The target was thymidylate synthase from Bacillales, an enzyme that supplies a nucleotide for DNA synthesis. The binding site combined an exposed strand, a serine-rich loop and a helical surface bearing aromatic and basic side chains.

Target sequence: MEIENLIPVKSREDLRNWLQDNGKTEKCCWVLVSLTPIPDVLLYLDAVEEALCFGWVDGVKKKISETELAQRLSPRSKKSSWTELNKERVRRLEKLGFMRDEGRRVLPDMDHHSFTIDKDIEQRLKEEKQVYENFMAFPDLYQRVRIDTIQSYRNQPEVYKNRLDKFITNTRANKMYGQWNDYGRLLNY

Starting minibinder, 63 residues: GLKPLETPVSYYLPKAKGQLLRTPEGEIVLLDEEGDIFTKEMLFKIAKENPDDIYEFLKEVYA

Modelled complex:
């Protein structure tokens, strides 16, 4: 994939300004990002958050040199699926006052009760009392994000089974795992 | 096992967060952060269900 429209942003404020001016007309942009905080380099998570505010989404990421990581951003398609993680990001961004009308227009059903656990997963959780008790004690966000990463793959049976088995094993051990709270941003907001 | 692609750059896919790699048989697969292997057929099925640009990218990868 060729890098087209690489814009010279160094901060989330720069990206926000670009999206405000160009987000309704441009088909994409690429931005240089870092995965960890580096001075004068846009943090990847900040780019994801700004994109959500304007109805855009992060796509392919390309390492273009030893020091440069390029992130593609583009308008979210109408058929785009929404992860529970991205829904929670939007809830936080709305509470913080960052959400824009452009972003609101592409939101799915944001009711917390819109997420349901597949019956097969619920049955596996209830098979062992210790597993179910541990699961019910985990934070609601962890429950939604982790289950979402499993049941999104019901049409890829091998991935589904592997992820569900891993989830049950870790839950039996009373252990949470994976990236589910954006380095604490999604906790207590 | 799995080897990096011969391209000078790495690609990371948003839906299955991981890296494209080549099998000993020459097939391109994605190894995700949880250790799951996604084949060409699996990736195109995911892209059809969630078409946010990734479909055109996969067509380039597998051309």
């Amino acid at each position: 994939m060729e890098i087209e429209n690489l814009i010279p942003v160094k901060s989330r404020e720069d990206l926000r300004n670009w999206l405000q001016d160009n987000g309704k007309t441009e088909k994409c942009c690429w931005v240089l990002v870092s995965l960890t905080p580096i001075p004068d380099v846009l943090l990847y998570l900040d780019a994801v958050e700004e994109a959500l505010c304007f109805g855009w989404v992060d796509g392919v990421k390309k390492k273009i040199s030893e020091t440069e990581l390029a992130q593609r951003l583009s308008p979210r398609s109408k058929k785009s699926s929404w992860t529970e993680l991205n829904k929670e990001r939007v809830r936080r961004l709305e509470k913080l006052g960052f959400m824009r009308d452009e972003g609101r227009r592409v939101l799915p059903d944001m009711d917390h009760h819109s997420f349901t656990i597949d019956k097969d997963i619920e049955q596996r959780l209830k098979e062992e009392k210790q597993v179910y008790e541990n699961f019910m004690a985990f934070p609601d966000l962890y429950q939604r994000v982790r289950i979402d990463t499993i049941q999104s793959y019901r049409n890829q049976p091998e991935v589904y089974k592997n992820r569900l088995d891993k989830f049950i094993t870790n839950t039996r051990a009373n252990k949470m795992y994976g990236q589910w709270n954006d380095y604490g941003r999604l906790l207590n907001y | 096992g799995l080897k990096p692609l011969e391209t000078p750059v790495s690609y990371y896919l948003p839906k299955a967060k991981g890296q494209l790699l080549r099998t000993p048989e020459g097939e391109i697969v994605l190894l995700d952060e949880e250790g799951d292997i996604f084949t060409k057929e699996m990736l195109f099925k995911i892209a059809k269900e969630n078409p946010d640009d990734i479909y055109e990218f996969l067509k380039e990868v597998y051309a």

All structures were computed models of the complex, and all binding outcomes were predictions rather than measurements. Each trial mutated the best binder so far, termed the parent.

## Trial 1

With isoleucine in place of Ser10 and threonine in place of Lys45, the binder was predicted to bind about as before. Ile10 packed against target Lys61 and paired with its backbone, while position 45 stayed peripheral. The added contact brought no evident benefit, and the parent was kept.

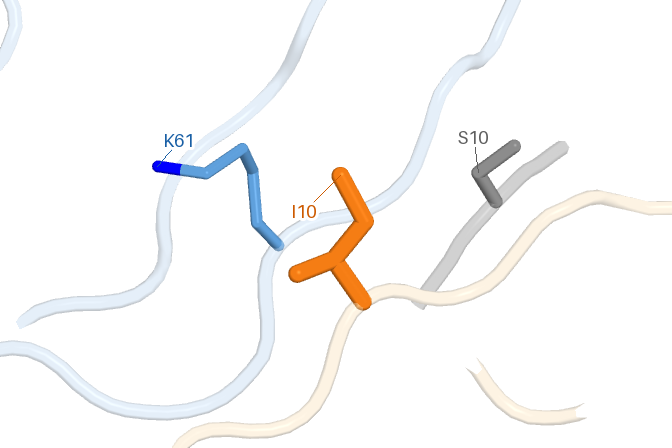
Isoleucine (orange) in place of Ser10 (gray), beside target Lys61 (blue). In every panel, a dashed line is a polar contact in that particular model; the discussion ignores those that don't recur across predictions.

## Trial 2

Lysine in place of Tyr12, with asparagine in place of both Lys17 and Pro51, left the modelled binder about as sticky as the parent, which was retained. Position 12 exchanged packing on target Lys61 for a salt bridge to target Asp58. One positive charge near target Arg89 disappeared with Lys17, but Lys12 introduced another, possibly offsetting any gain.

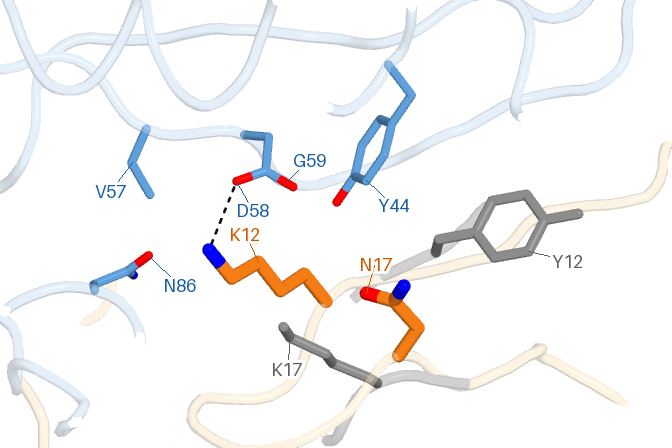
Lysine in place of Tyr12 and asparagine in place of Lys17, with target Tyr44 and Asp58.

## Trial 3

Bearing isoleucine in place of Lys15, phenylalanine in place of Met42 and threonine in place of Asp53, the binder was predicted to bind less strongly and was set aside. Position 15 lost its packing and backbone hydrogen bond with target Tyr153, and neutral Thr53 could hydrogen-bond to target Arg72 but not salt-bridge it. These losses may have outweighed Phe42's new packing on target Tyr153.

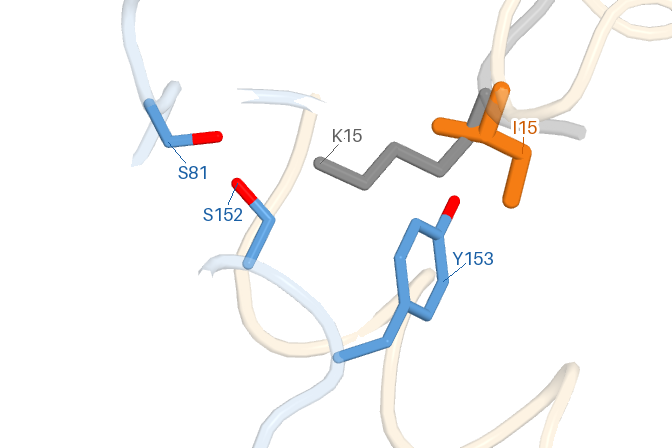
Isoleucine in place of Lys15, with target Ser152 and Tyr153.

## Trial 4

Arginine in place of Tyr11, leucine in place of Tyr12 and alanine in place of Asp52 put predicted binding far below that of the parent, which was kept. The original residues had contacted target Val60, Lys61 and the Ser77 loop, respectively. The variant could not be positioned reliably, so no new contacts could explain the decline.

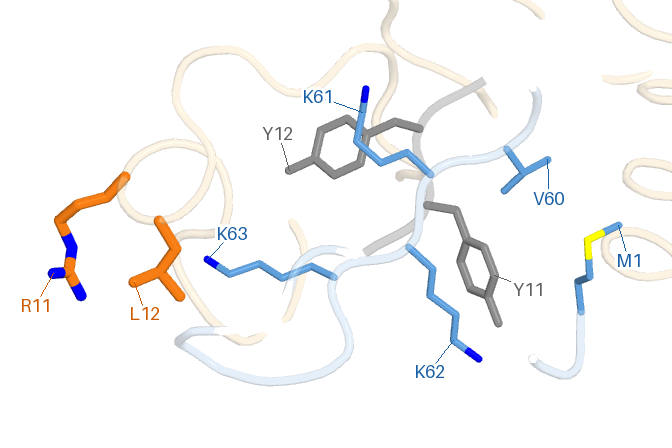
Arginine in place of Tyr11 and leucine in place of Tyr12, overlaid on the parent's pose near target Val60 and Lys61.

## Trial 5

With leucine in place of Tyr11 and serine in place of Tyr12, the binder was predicted to bind far more readily and became the parent. Leu11 preserved packing on target Val60. Whereas Tyr12 had rested on target Lys61, Ser12 hydrogen-bonded to target Tyr44 and Asp58 and paired with the backbone of target Gly59. Smaller side chains plausibly let the strands approach more closely, although neither mutation was tested alone.

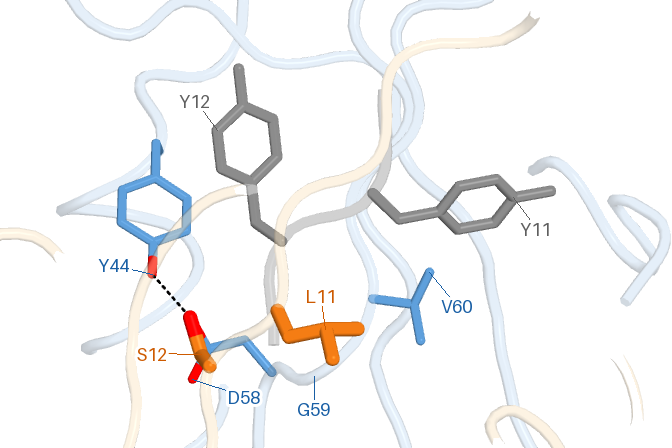
Leucine in place of Tyr11 and serine in place of Tyr12, with target Tyr44, Asp58, Gly59 and Val60.

## Trial 6

Tyrosine in place of Thr7 and glutamate in place of Asp52 rendered the modelled binder less sticky, and both were dropped. Position 7 lost its packing on target Lys62, and position 52 its hydrogen bonds to target Ser77 and Ser80. Glutamate preserved the charge, but its extra length may have fitted this loop poorly.

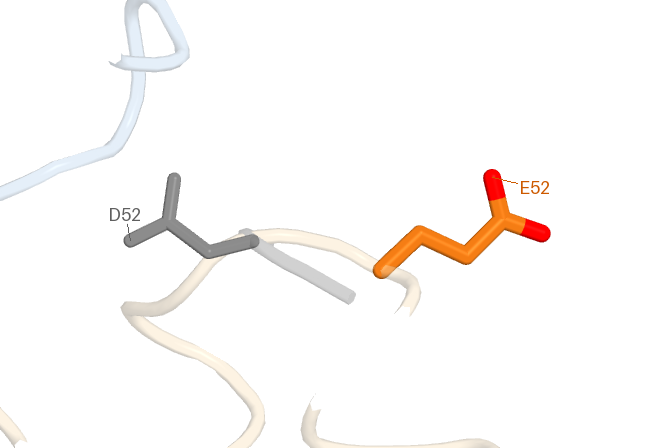
Glutamate in place of Asp52, with no target residue near enough to show.

## Trial 7

Bearing leucine in place of Val9, valine in place of Leu11 and serine in place of Asp52, the binder was expected to bind less strongly and was discarded. Leu9 gained packing on target Lys62, but Val11 lost it on target Val60, and Ser52 made no lasting contact. Both shortened side chains probably lacked reach.

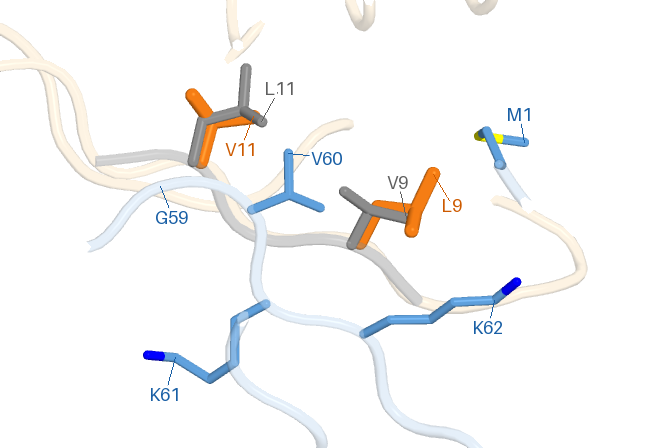
Leucine in place of Val9 and valine in place of Leu11, with target Val60 and Lys62.

## Trial 8

Glutamine in place of Lys45, tyrosine in place of Phe57 and lysine in place of Glu60 left predicted binding about level with the parent, which stood. Gln45 gained a hydrogen bond to target Gln156, while position 60 largely withdrew from target Met1, perhaps an even exchange. Either aromatic ring at position 57 covered target Met1 and Val60.

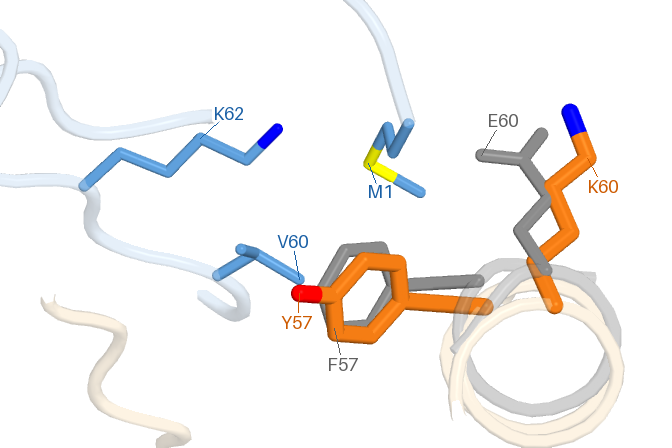
Tyrosine in place of Phe57 and lysine in place of Glu60, with target Met1 and Val60.

## Trial 9

With asparagine in place of Lys15, tyrosine in place of Phe57 and isoleucine in place of Glu60, the binder was predicted to bind more readily, and all three mutations were carried forward. Lys15 had engaged target Tyr153. Asn15 instead nestled against target Thr83, Asp148 and Thr149, hydrogen-bonding to target Asp148 and Ser152 and, through its backbone, to target Arg163. A short amide, able to donate and accept hydrogen bonds, probably suited this polar surface. Tyr57 and Ile60 maintained packing on target Met1 and may also have contributed.

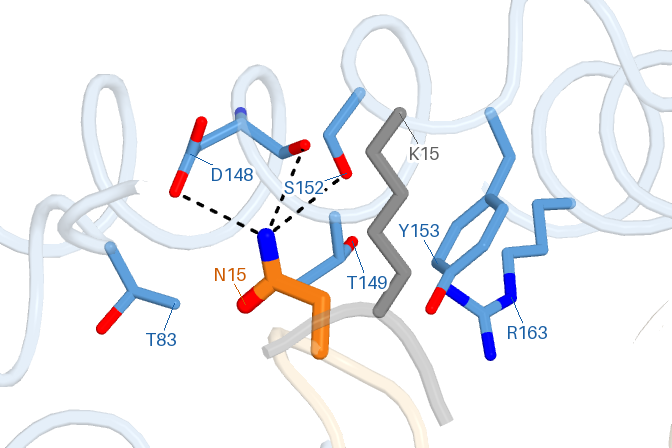
Asparagine in place of Lys15, with target Thr83, Asp148, Ser152 and Arg163.

## Trial 10

Valine in place of Ile46, aspartate in place of Glu49 and alanine in place of Asp52 made the modelled binder less sticky, and none was kept. Val46 still met target Tyr153, and position 49 remained marginal. Alanine could not sustain the hydrogen bonds to target Ser77 and Ser80, a plausible source of the decline.

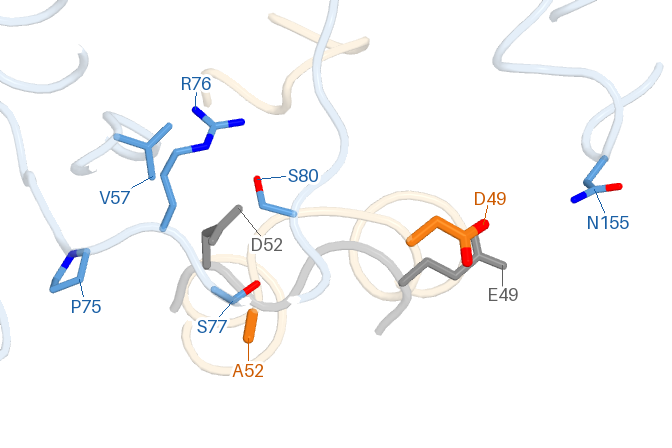
Alanine in place of Asp52 and aspartate in place of Glu49, with target Ser77 and Ser80.

## Trial 11

Bearing methionine in place of Leu21, serine in place of Pro51 and phenylalanine in place of Tyr57, the binder was predicted to bind more strongly and became the parent. Position 21 lay off the interface, and Phe57 retained the packing on target Met1 and Val60. Ser51 only grazed target Lys79, which now formed a salt bridge with binder Asp52 and a hydrogen bond with the backbone of binder Lys48. Removing proline may have permitted this rearrangement, but Asp52 also lost its earlier hydrogen bonds, leaving the gain incompletely explained.

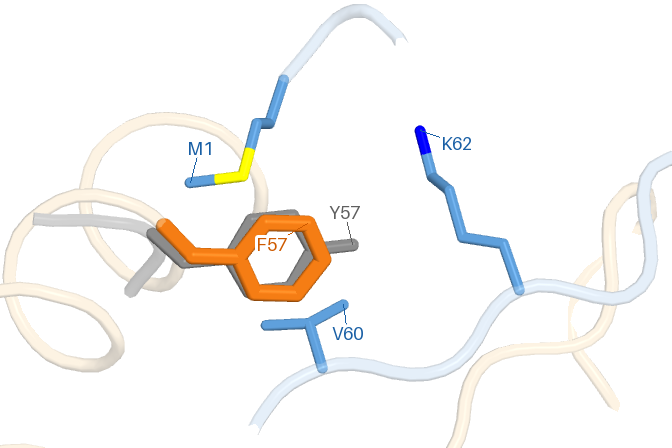
Phenylalanine in place of Tyr57, with target Met1, Val60 and Lys62.

## Trial 12

Tryptophan in place of Asp53 and isoleucine in place of Phe57 put predicted binding below that of the parent, which was retained. Trp53 lay against target Gly59 but forfeited the salt bridge to target Arg72, while the smaller Ile57 lost contact with target Met1 and Val60. Either loss could have been responsible.

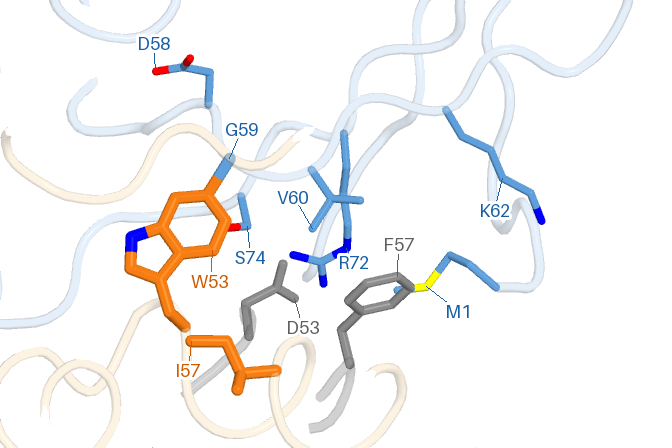
Tryptophan in place of Asp53 and isoleucine in place of Phe57, with target Met1, Gly59, Val60 and Arg72.

## Trial 13

With glycine in place of Leu11 and valine in place of Ile46, the binder was predicted to bind far less readily and was rejected. Val46 still packed against target Tyr153, so glycine seemed the likelier cause. It offered target Val60 no side chain and may have loosened the binder's strand, whose Ser10 and Ser12 also lost packing.

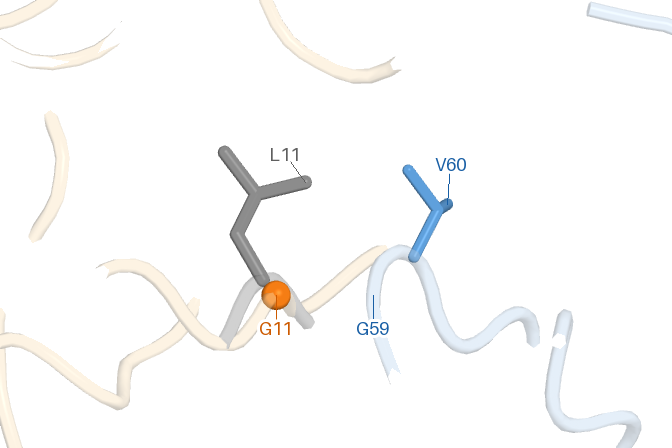
Glycine in place of Leu11, with target Gly59 and Val60.

## Trial 14

Asparagine in place of Lys17 and glutamine in place of Met42 left modelled stickiness essentially unchanged, and the parent stood. Position 17 lost its hydrogen bond and packing with target Tyr44. Gln42 kept the packing on target Gln156 and added a hydrogen bond, possibly compensating.

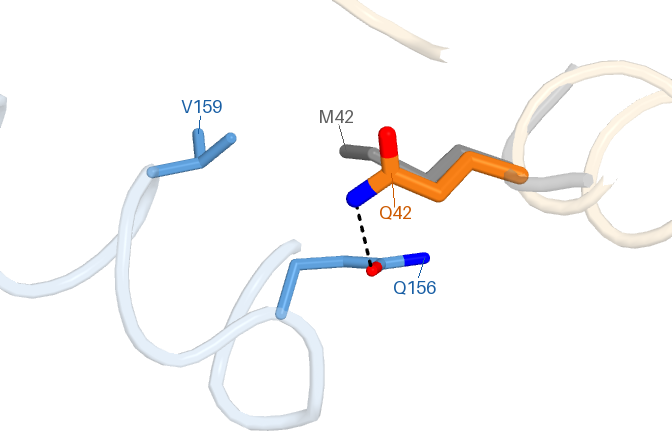
Glutamine in place of Met42, with target Gln156 and Val159.

## Trial 15

Bearing asparagine in place of Lys17 and phenylalanine in place of Leu31, the binder had much the same predicted affinity, and neither mutation was adopted. Contact with target Tyr44 was again lost at position 17, while position 31 stayed off the interface, suggesting that Lys17 contributed little.

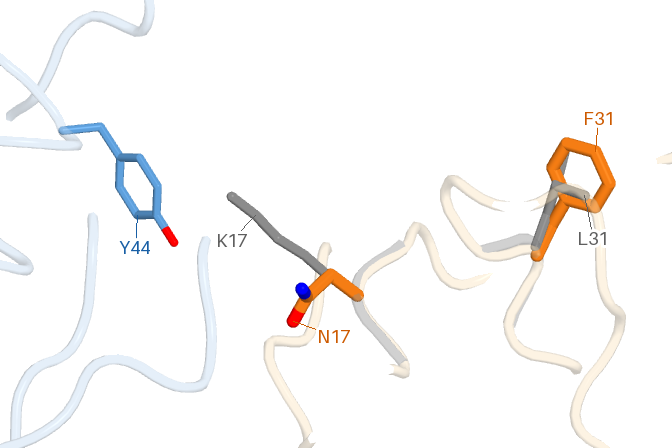
Asparagine in place of Lys17 and phenylalanine in place of Leu31, with target Tyr44.

## Final design and target preferences

The best design came from trial 11 and was predicted to bind far better than the start. It carried Leu11, Ser12, Asn15, Met21, Ser51 and Ile60.

Final sequence: GLKPLETPVSLSLPNAKGQLMRTPEGEIVLLDEEGDIFTKEMLFKIAKENSDDIYEFLKIVYA

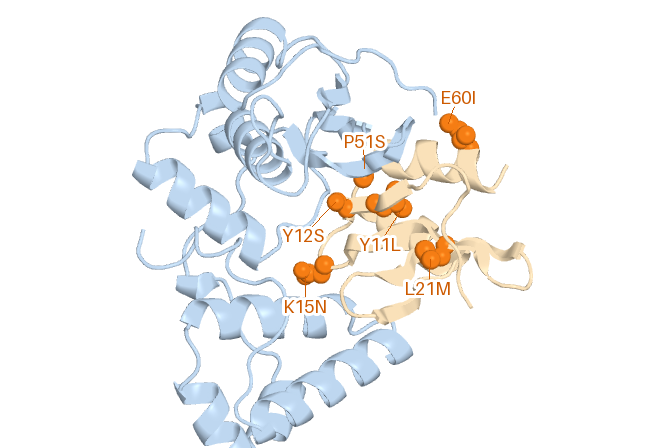
The final complex, with the target pale blue, the binder pale orange and side chains differing from the start as orange spheres.

Because mutations were tested in groups, preferences at single positions remained inferences. The predictions favored a binder strand paired with target residues Gly59 to Lys63, with leucine at position 11 against target Val60 and a small hydrogen-bonding serine at 12 beside target Asp58. On the target's helical surface they favored asparagine at binder position 15. There, binder Phe38 and Ile46 covered target Tyr153, and binder Asp32, Glu34 and Asp36, never varied, paired with the basic patch of target Arg146, Arg163 and Lys166.

In the binder's second helix, the predictions favored aspartate at 52 beside the target's Lys79 loop, aspartate at 53 facing target Arg72, and an aromatic ring at 57 over target Met1 and Val60. They disfavored variants that replaced either aspartate, put isoleucine at 15 or 57, or carried glycine, valine or arginine at 11.